Reshaping a nanobody against a coral protein

The target is epidermal growth factor receptor substrate 15-like 1 from Paramuricea clavata, or possibly one domain of it.

Target sequence: MAVSNTTTSLSQLSSGHSALYDNYWRQADVTGSGQLGAEDAARFLKRSSLSDSVLHEIWKLANPLGKSHLDKQGFYVALRLIANAQNGKEVSLLHIASPGPAPNLGEMKISSAVPPLAGDSMGWLIQVSPIYS

Starting nanobody, numbered sequentially along the chain: QVQLQESGGGLVQPGGSLRLSCAASGSISNFFLVGWYRQAPGKQREPVAISNSGGNAYYAEPVKGRFTISRDNAQNKVYLQMNSLKPEDTAVYYCWLLKQGLIPDSWGQGTQVTVSS

Folding the sequences together gives this model.
């Protein structure tokens, strides 16, 4: 089976923070399926503490075909946009190939408690996602 | 690997127009992003315009309203229509692709755009 060379893409997107990006991906993709459903993505990206409106824009940019899921590359695009937004930069694909700061969505949690899925963490996704609207 | 070839540059007076073309050796319908970057003498390469697979386009502030990115999936080409050109648009222009699973690790030679009176 031919395997796409996603490692090069992920390396450029992660901009020198590849271990952090991969750690966040593994936290988000709890089933290991390689496909991150919209509910799980919404919950994880809310950890950024960005507003719902900013997260709506990031989701649209990272998921331009409106799919019900993200693959690892789309998730890395979302993380790049989050890092820019957290550092006061415009949420835009224009700088996605340039060096950039690390995103902050917290550290790996030791799982003795499951974070609650709050309605506010889903509201921004429902407004822009066909599967939830 | 996908090969890219830029063309359509040249010398133009301020206020003039040029259309850049980027020919890809393979299908561009699967590209997550396609776009244009430029590099002026003595400056770092900077983004100009990017189009995602959903058809949305994004532009650097200095070119908004003057430049239009488009793609022709049937001919595997990406275009940059540049109108109302200014001397500060003088640069070598490069096309760039983010393909699912593959990213080129080098830039082509680009196409020179010179805006001079």
């Amino acid at each position: 089976m031919a395997v796409s060379n996603t490692t090069t893409s992920l390396s450029q997107l992660s901009s020198g923070h590849s271990a952090l990006y991969d750690n966040y991906w593994r936290q988000a993709d709890v089933t290991g399926s390689g496909q991150l459903g919209a509910e799980d993505a919404a919950r994880f990206l809310k950890r950024s503490s960005l507003s719902d409106s900013v997260l709506h824009e990031i989701w649209k940019l990272a998921n331009p075909l409106g799919k019900s899921h993200l693959d690892k590359q789309g998730f890395y695009v979302a993380l790049r946009l989050i890092a820019n937004a957290q550092n006061g930069k415009e949420v835009s694909l224009l700088h996605i190939a340039s060096p950039g700061p690390a995103p902050n969505l917290g550290e790996m949690k030791i799982s003795s408690a499951v974070p609650p899925l709050a309605g506010d963490s889903m509201g921004w996704l429902i407004q822009v996602s066909p599967i939830y609207s | 690997q996908v090969q890219l070839q830029e063309s359509g540059g040249g010398l133009v007076q301020p206020g003039g127009s040029l259309r850049l073309s980027c020919a890809a050796s393979g299908s561009i319908s699967n590209f997550f992003l396609v776009g244009w970057y430029r590099q002026a003498p003595g400056k770092q390469r900077e983004p100009v315009a990017i189009s995602n697979s959903g058809g949305n386009a994004y532009y650097a502030e200095p070119v908004k309203g003057r430049f239009t990115i488009s793609r022709d999936n049937a001919q595997n080409k990406v275009y940059l229509q540049m109108n109302s050109l200014k001397p500060e648009d003088t640069a070598v222009y490069y096309c760039w692709l983010l393909k699912q699973g593959l990213i080129p690790d080098s830039w082509g030679q680009g196409t020179q755009v010179t805006v001079s009176s």

However plausible they look, the structures and binding effects here are all computed, not measured.

1. The starting nanobody is the current lead, and it has no reliably modelled position on the target. If we change its CDR3 residue Leu98 to Gly, should we expect it to improve? No, expect a decline. The mutant's placement is also uncertain. Glycine gives up a hydrophobic side chain and loosens the backbone, and either could be costly.

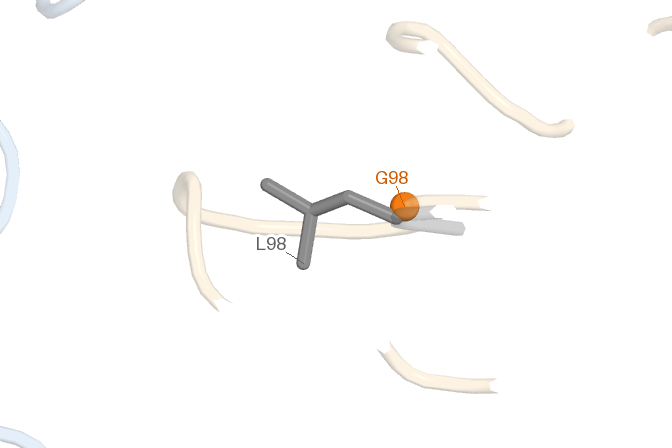
Leu98 to Gly, with the old binder laid onto the new pose and no target residue near enough to draw; close-ups show the old side chain in gray, the new in orange and target residues in blue. These views use one predicted model apiece and draw its polar contacts as dashes; the text counts only contacts that most of the models share.

2. The binder's Gly101, also in CDR3, has no known target partner. Does changing Gly101 to Tyr weaken or strengthen the grip? It is predicted to weaken it. No convincing binding mode emerges, though a bulky ring may restrict a loop that relies on glycine's freedom to bend.

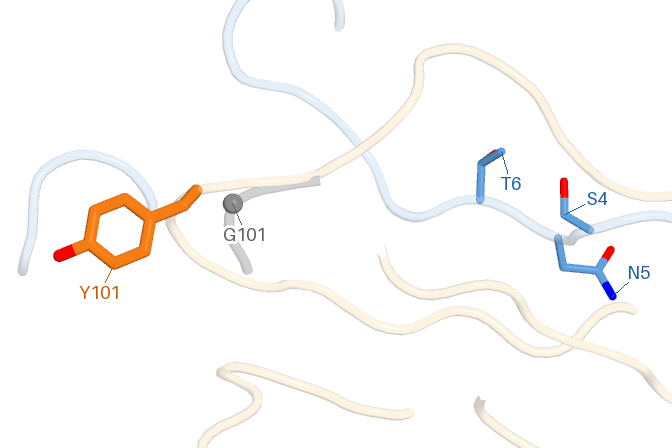
Gly101 to Tyr, with target residues Ser4, Asn5 and Thr6.

3. What is the expected outcome of Phe32 to Val, at a CDR1 position whose contacts are so far undefined? Probably diminished binding. The complex remains unresolved, so we can only guess that short, branched valine lacks the reach of the ring.

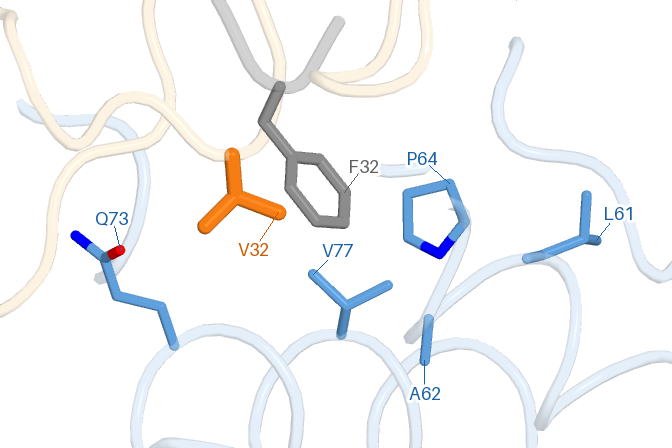
Phe32 to Val, with target residues Leu61, Ala62, Pro64, Gln73 and Val77.

4. Ile50, in the binder's CDR2, has no established contacts either. Does an Ile50 to Pro mutant retain, exceed or fall short of the current lead's binding? It is predicted to fall short, again without a trustworthy pose. Proline lacks a backbone NH and tends to disrupt the kind of strand that leads into CDR2.

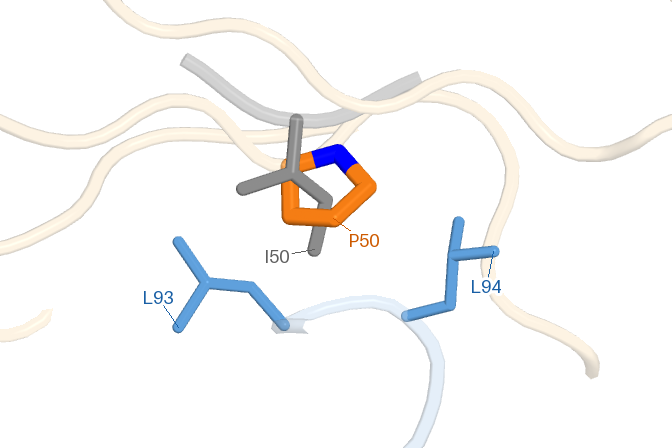
Ile50 to Pro, with target residues Leu93 and Leu94.

5. Back in CDR3, with contacts still unknown, does Gly101 to His compromise binding? Yes, the prediction is that it does, and the docking stays ambiguous. Histidine and tyrosine both fare worse than glycine, which suggests that this position has little tolerance for a ring.

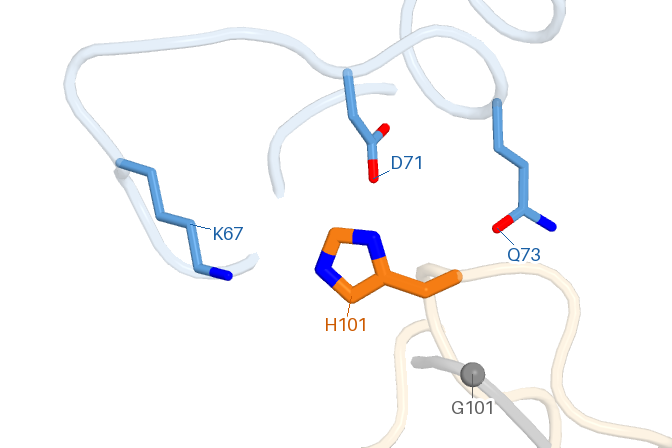
Gly101 to His, with the old binder laid onto the new pose and target residues Lys67, Asp71 and Gln73.

6. If we change Asn52 to Leu, at a CDR2 position with no assigned partner, should we expect the binder to improve? No, a decline is expected. Leucine is similar in size but gives up the amide's hydrogen bonding. With neither version placed reliably, contacts cannot tell us whether that matters.

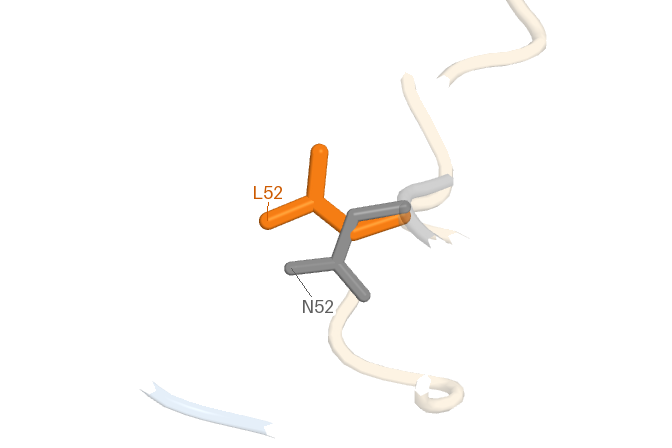
Asn52 to Leu, with the old binder laid onto the new pose and no target residue near enough to draw.

7. Does the milder CDR3 replacement Leu98 to Val weaken or strengthen the grip of this still unplaced binder? It weakens the predicted grip, and the pose stays in doubt. Since both valine and glycine lose to leucine, side-chain length may matter here.

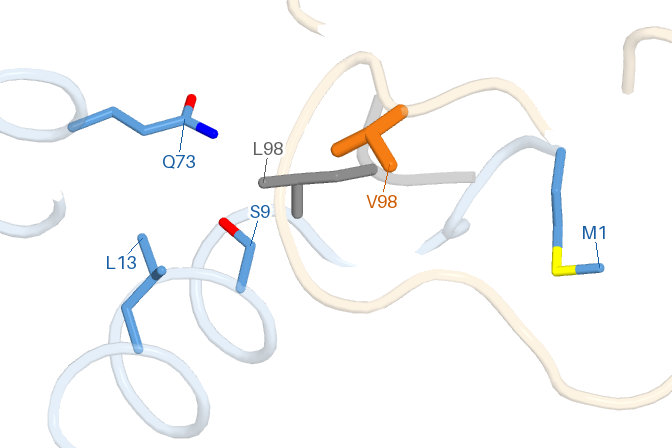
Leu98 to Val, with target residues Met1, Ser9, Leu13 and Gln73.

8. What should we expect from Leu33 to Val, in CDR1, where the leucine has no dependable contacts? Probably weaker binding. Valine keeps the hydrophobic character but is shorter and branches nearer the backbone. The model is too uncertain to show which difference counts.

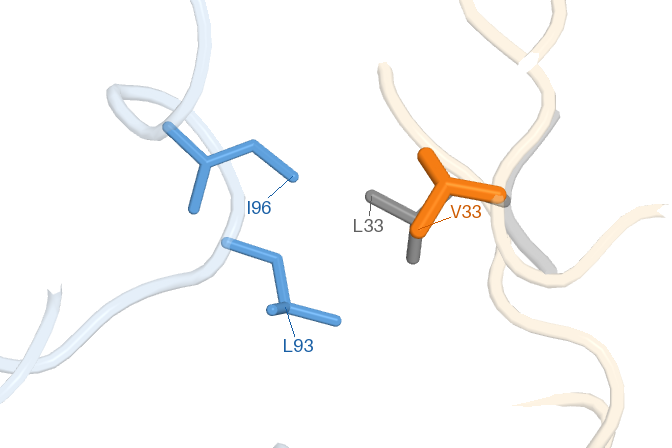
Leu33 to Val, with target residues Leu93 and Ile96.

9. Ile50 to Leu merely moves a branch on a CDR2 side chain whose partners are unknown. Does this mutant match, beat or trail the current lead? It is predicted to trail, with no clear docking site. Leucine and proline both lack isoleucine's branch next to the backbone, a shape that may suit this strand.

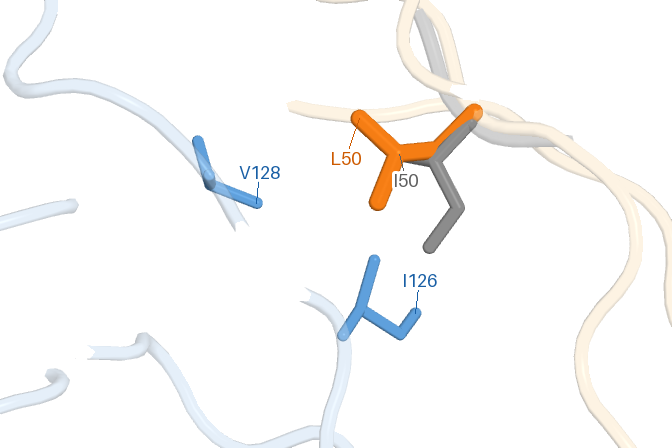
Ile50 to Leu, with the old binder laid onto the new pose and target residues Ile126 and Val128.

10. Asp105 is a charged CDR3 residue with no identified partner. Does Asp105 to Phe compromise binding? No, it is a large predicted improvement, and this mutant becomes the current lead. The nanobody now takes up a credible pose. Phe105 rests against the target's Gln12 and Ala97, and its backbone hydrogen-bonds to Gln12. The likely reason is that a ring can bury nonpolar surface where a carboxylate would pay to shed its water.

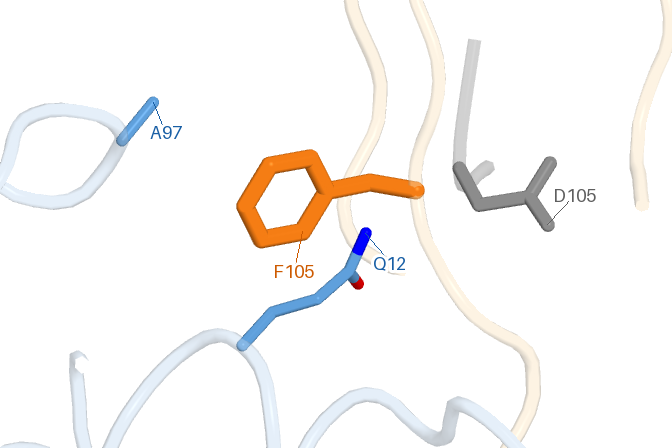
Asp105 to Phe, with the old binder laid onto the new pose and target residues Gln12 and Ala97.

11. In the binder's CDR3, Lys99 makes a backbone hydrogen bond to the target's Gln73. If we reverse the charge with Lys99 to Glu, should we expect an improvement? No, expect a decline. The bond survives, and the binder's Tyr37 even gains one to the target's Ser98. The contacts do not explain the loss, although the changed charge could play a part.

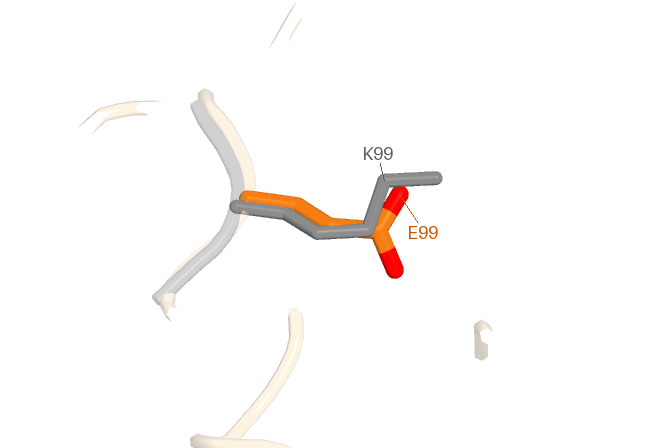
Lys99 to Glu, with no target residue near enough to draw.

12. The binder's Phe32 lies against the target's Ala62, Pro64 and Val77. Does Phe32 to Asn weaken or strengthen the grip? It is predicted to weaken it greatly. Asn32 only grazes the target's Gln73. Although the binder's Leu98 picks up the target's Ser9 and Gln73, CDR3 loses its bonds from Gly101 to the target's Gln73 and from Leu102 to the target's Ser9, plus Pro104's contact with the target's Thr7. Asparagine, like valine, is probably too short to cover this patch.

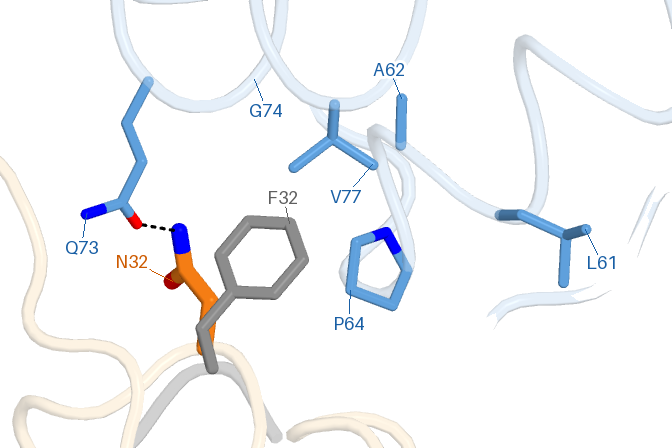
Phe32 to Asn, with target residues Leu61, Ala62, Pro64, Gln73, Gly74 and Val77.

13. Leu102 in CDR3 touches the target's Thr8 and Leu10, and pairs backbone to backbone with its Ser9. What is the expected outcome of Leu102 to Phe? Probably reduced binding. Phe102 keeps the Ser9 bond and the Leu10 contact but loses Thr8. A flat, rigid ring may fit this stretch less snugly than leucine does.

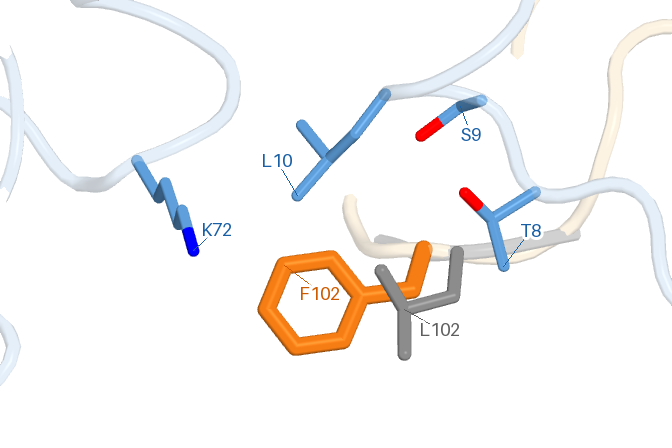
Leu102 to Phe, with target residues Thr8, Ser9, Leu10 and Lys72.

14. Pro104, also in CDR3, sits against the target's Thr7 and Thr8. Does a Pro104 to Ser mutant retain, exceed or fall short of the current lead's binding? It is predicted to exceed it and becomes the current lead, keeping Phe105. Ser104 only brushes the target's Ser11 and Gln12, but other contacts move. The binder's Phe32 trades the target's Ala62 for Gln73. The binder's framework residue Tyr37 gives up hydrogen bonds to the target's backbone at Leu94 and Ala97, and bonds instead to the backbone and side chain of the target's Ser98. Removing proline's constraint may let the whole binder settle more comfortably.

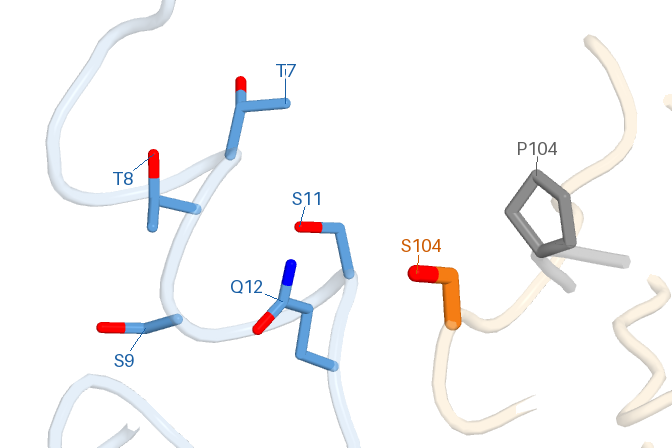
Pro104 to Ser, with target residues Thr7, Thr8, Ser9, Ser11 and Gln12.

15. The binder's Phe32 now meets the target's Pro64, Gln73 and Val77. Does Phe32 to Arg compromise binding? No, it roughly matches the current lead in the prediction, and the phenylalanine stays. Arg32 forms a salt bridge with the target's Asp71, hydrogen-bonds to its Ala62 backbone, and both touches and bonds to its Gln73. The binder's Gln100 also bonds to that Asp71, while its Ile103 loses the target's Leu13. Arginine seems to have the reach that valine and asparagine lack, with polar contacts making up for lost hydrophobic ones.

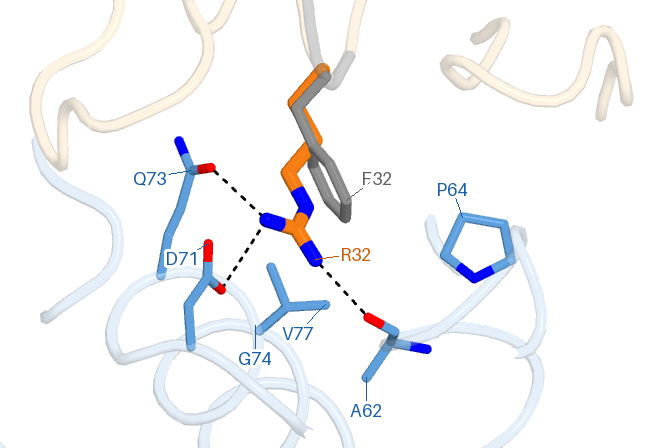
Phe32 to Arg, with target residues Ala62, Pro64, Asp71, Gln73, Gly74 and Val77.

16. The binder's Phe105 now nestles among the target's Ser11, Gln12, Leu13, Ile96 and Ala97, pairing backbones with Ser11. If we change Phe105 to Gln, should we expect an improvement? No, expect a steep decline. The pose shifts, leaving Gln105 against the target's Gln12 and backbone-paired with its Thr7. The binder's Tyr37 swings from the target's Ser98 back to Leu94 and Ala97, its Tyr58 picks up the target's Leu94, and its Gln100 loses a bond to the target's Gln73. Neutral glutamine fares poorly, as aspartate did, so this site appears to need hydrophobic bulk beyond the mere absence of charge.

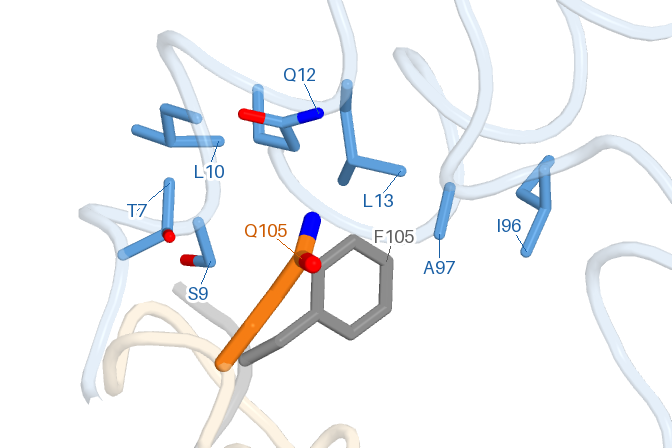
Phe105 to Gln, with target residues Thr7, Ser9, Leu10, Gln12, Leu13, Ile96 and Ala97.

17. In the current lead, Leu102 hydrogen-bonds through its backbone to the target's Gln73. Does Leu102 to Pro weaken or strengthen the grip? It sharply weakens the modelled grip. Pro102 makes no lasting target contact. The binder's Gln100, Leu98 and Tyr58 lose the target's Gln73, Leu13 and Leu93, respectively, though its Phe32 reaches the target's Ala62 and its Ile103 the target's Gln73. Proline cannot donate a backbone hydrogen bond and probably distorts the loop as well.

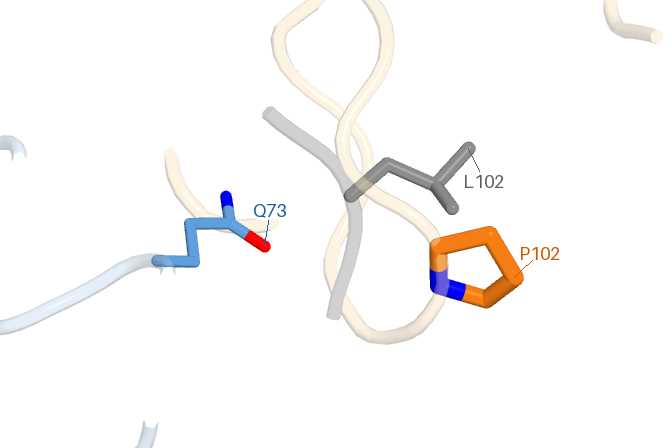
Leu102 to Pro, with target residue Gln73.

18. Ser53 in CDR2 only skims the target's Pro64 and Leu65. What is the expected outcome of Ser53 to Pro? Probably unchanged binding, so the current lead stays. Pro53 makes fuller contact with both residues and the binder's Tyr37 adds a bond to the target's Ala97 backbone, but the binder's Phe32 loses the target's Val77. The gains and the loss may simply cancel.

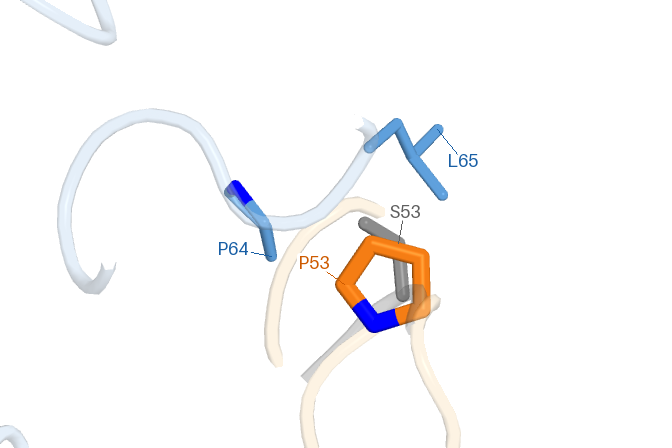
Ser53 to Pro, with target residues Pro64 and Leu65.

The best design overall carries Asp105 to Phe and Pro104 to Ser. It is predicted to bind far better than the starting nanobody, through a confidently modelled interface.

Final sequence: QVQLQESGGGLVQPGGSLRLSCAASGSISNFFLVGWYRQAPGKQREPVAISNSGGNAYYAEPVKGRFTISRDNAQNKVYLQMNSLKPEDTAVYYCWLLKQGLISFSWGQGTQVTVSS

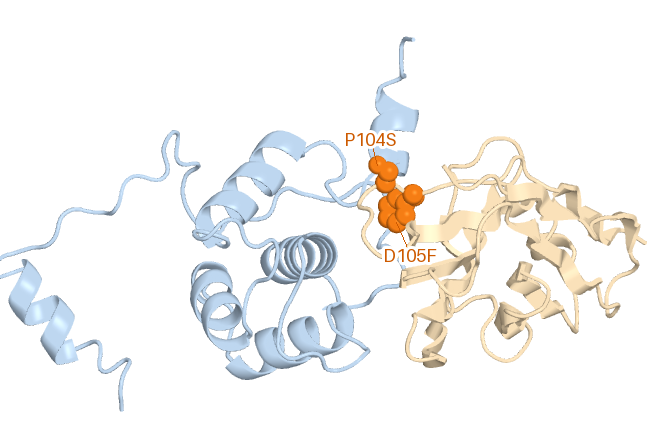
The whole final complex, with the target in pale blue, the binder in pale orange and the side chains that differ from the start as orange spheres.

What does this target want from a binder? Above all, the predictions favor a large hydrophobic side chain at binder position 105, where phenylalanine fits between the target's Ser11 to Leu13 stretch and its Ile96 and Ala97. Next door at 104, they prefer serine to proline. The binder's Ile103 and Phe105 pair backbones with the target's Leu13 and Ser11, while its residues 99 to 102 hydrogen-bond to the target's Gln73, mostly through their backbone. Lys99, Gly101 and Leu102 each fare better than the replacements tried.

The predictions also favor a long side chain at binder position 32, either phenylalanine against the target's Pro64 and Val77 or arginine reaching its Asp71. The binder's Leu33, Ile50 and Leu98 meet the target's Ile96, Leu93 and Leu94, and Leu13 and Gln73, respectively, and its Asn52 meets the target's Pro64. These look worth keeping, although they were varied only while the pose was uncertain. The binder's Tyr37, Pro47, Tyr58, Trp96 and Trp107 complete the interface, largely along the target's Leu93 to Ser98, but were never varied. Binder position 53 accepts serine or proline.

On the binder, the predictions argue against aspartate or glutamine at 105, short side chains at 32, 33 and 98, rings at 101, glutamate at 99, phenylalanine at 102, and proline at 50 and especially at 102.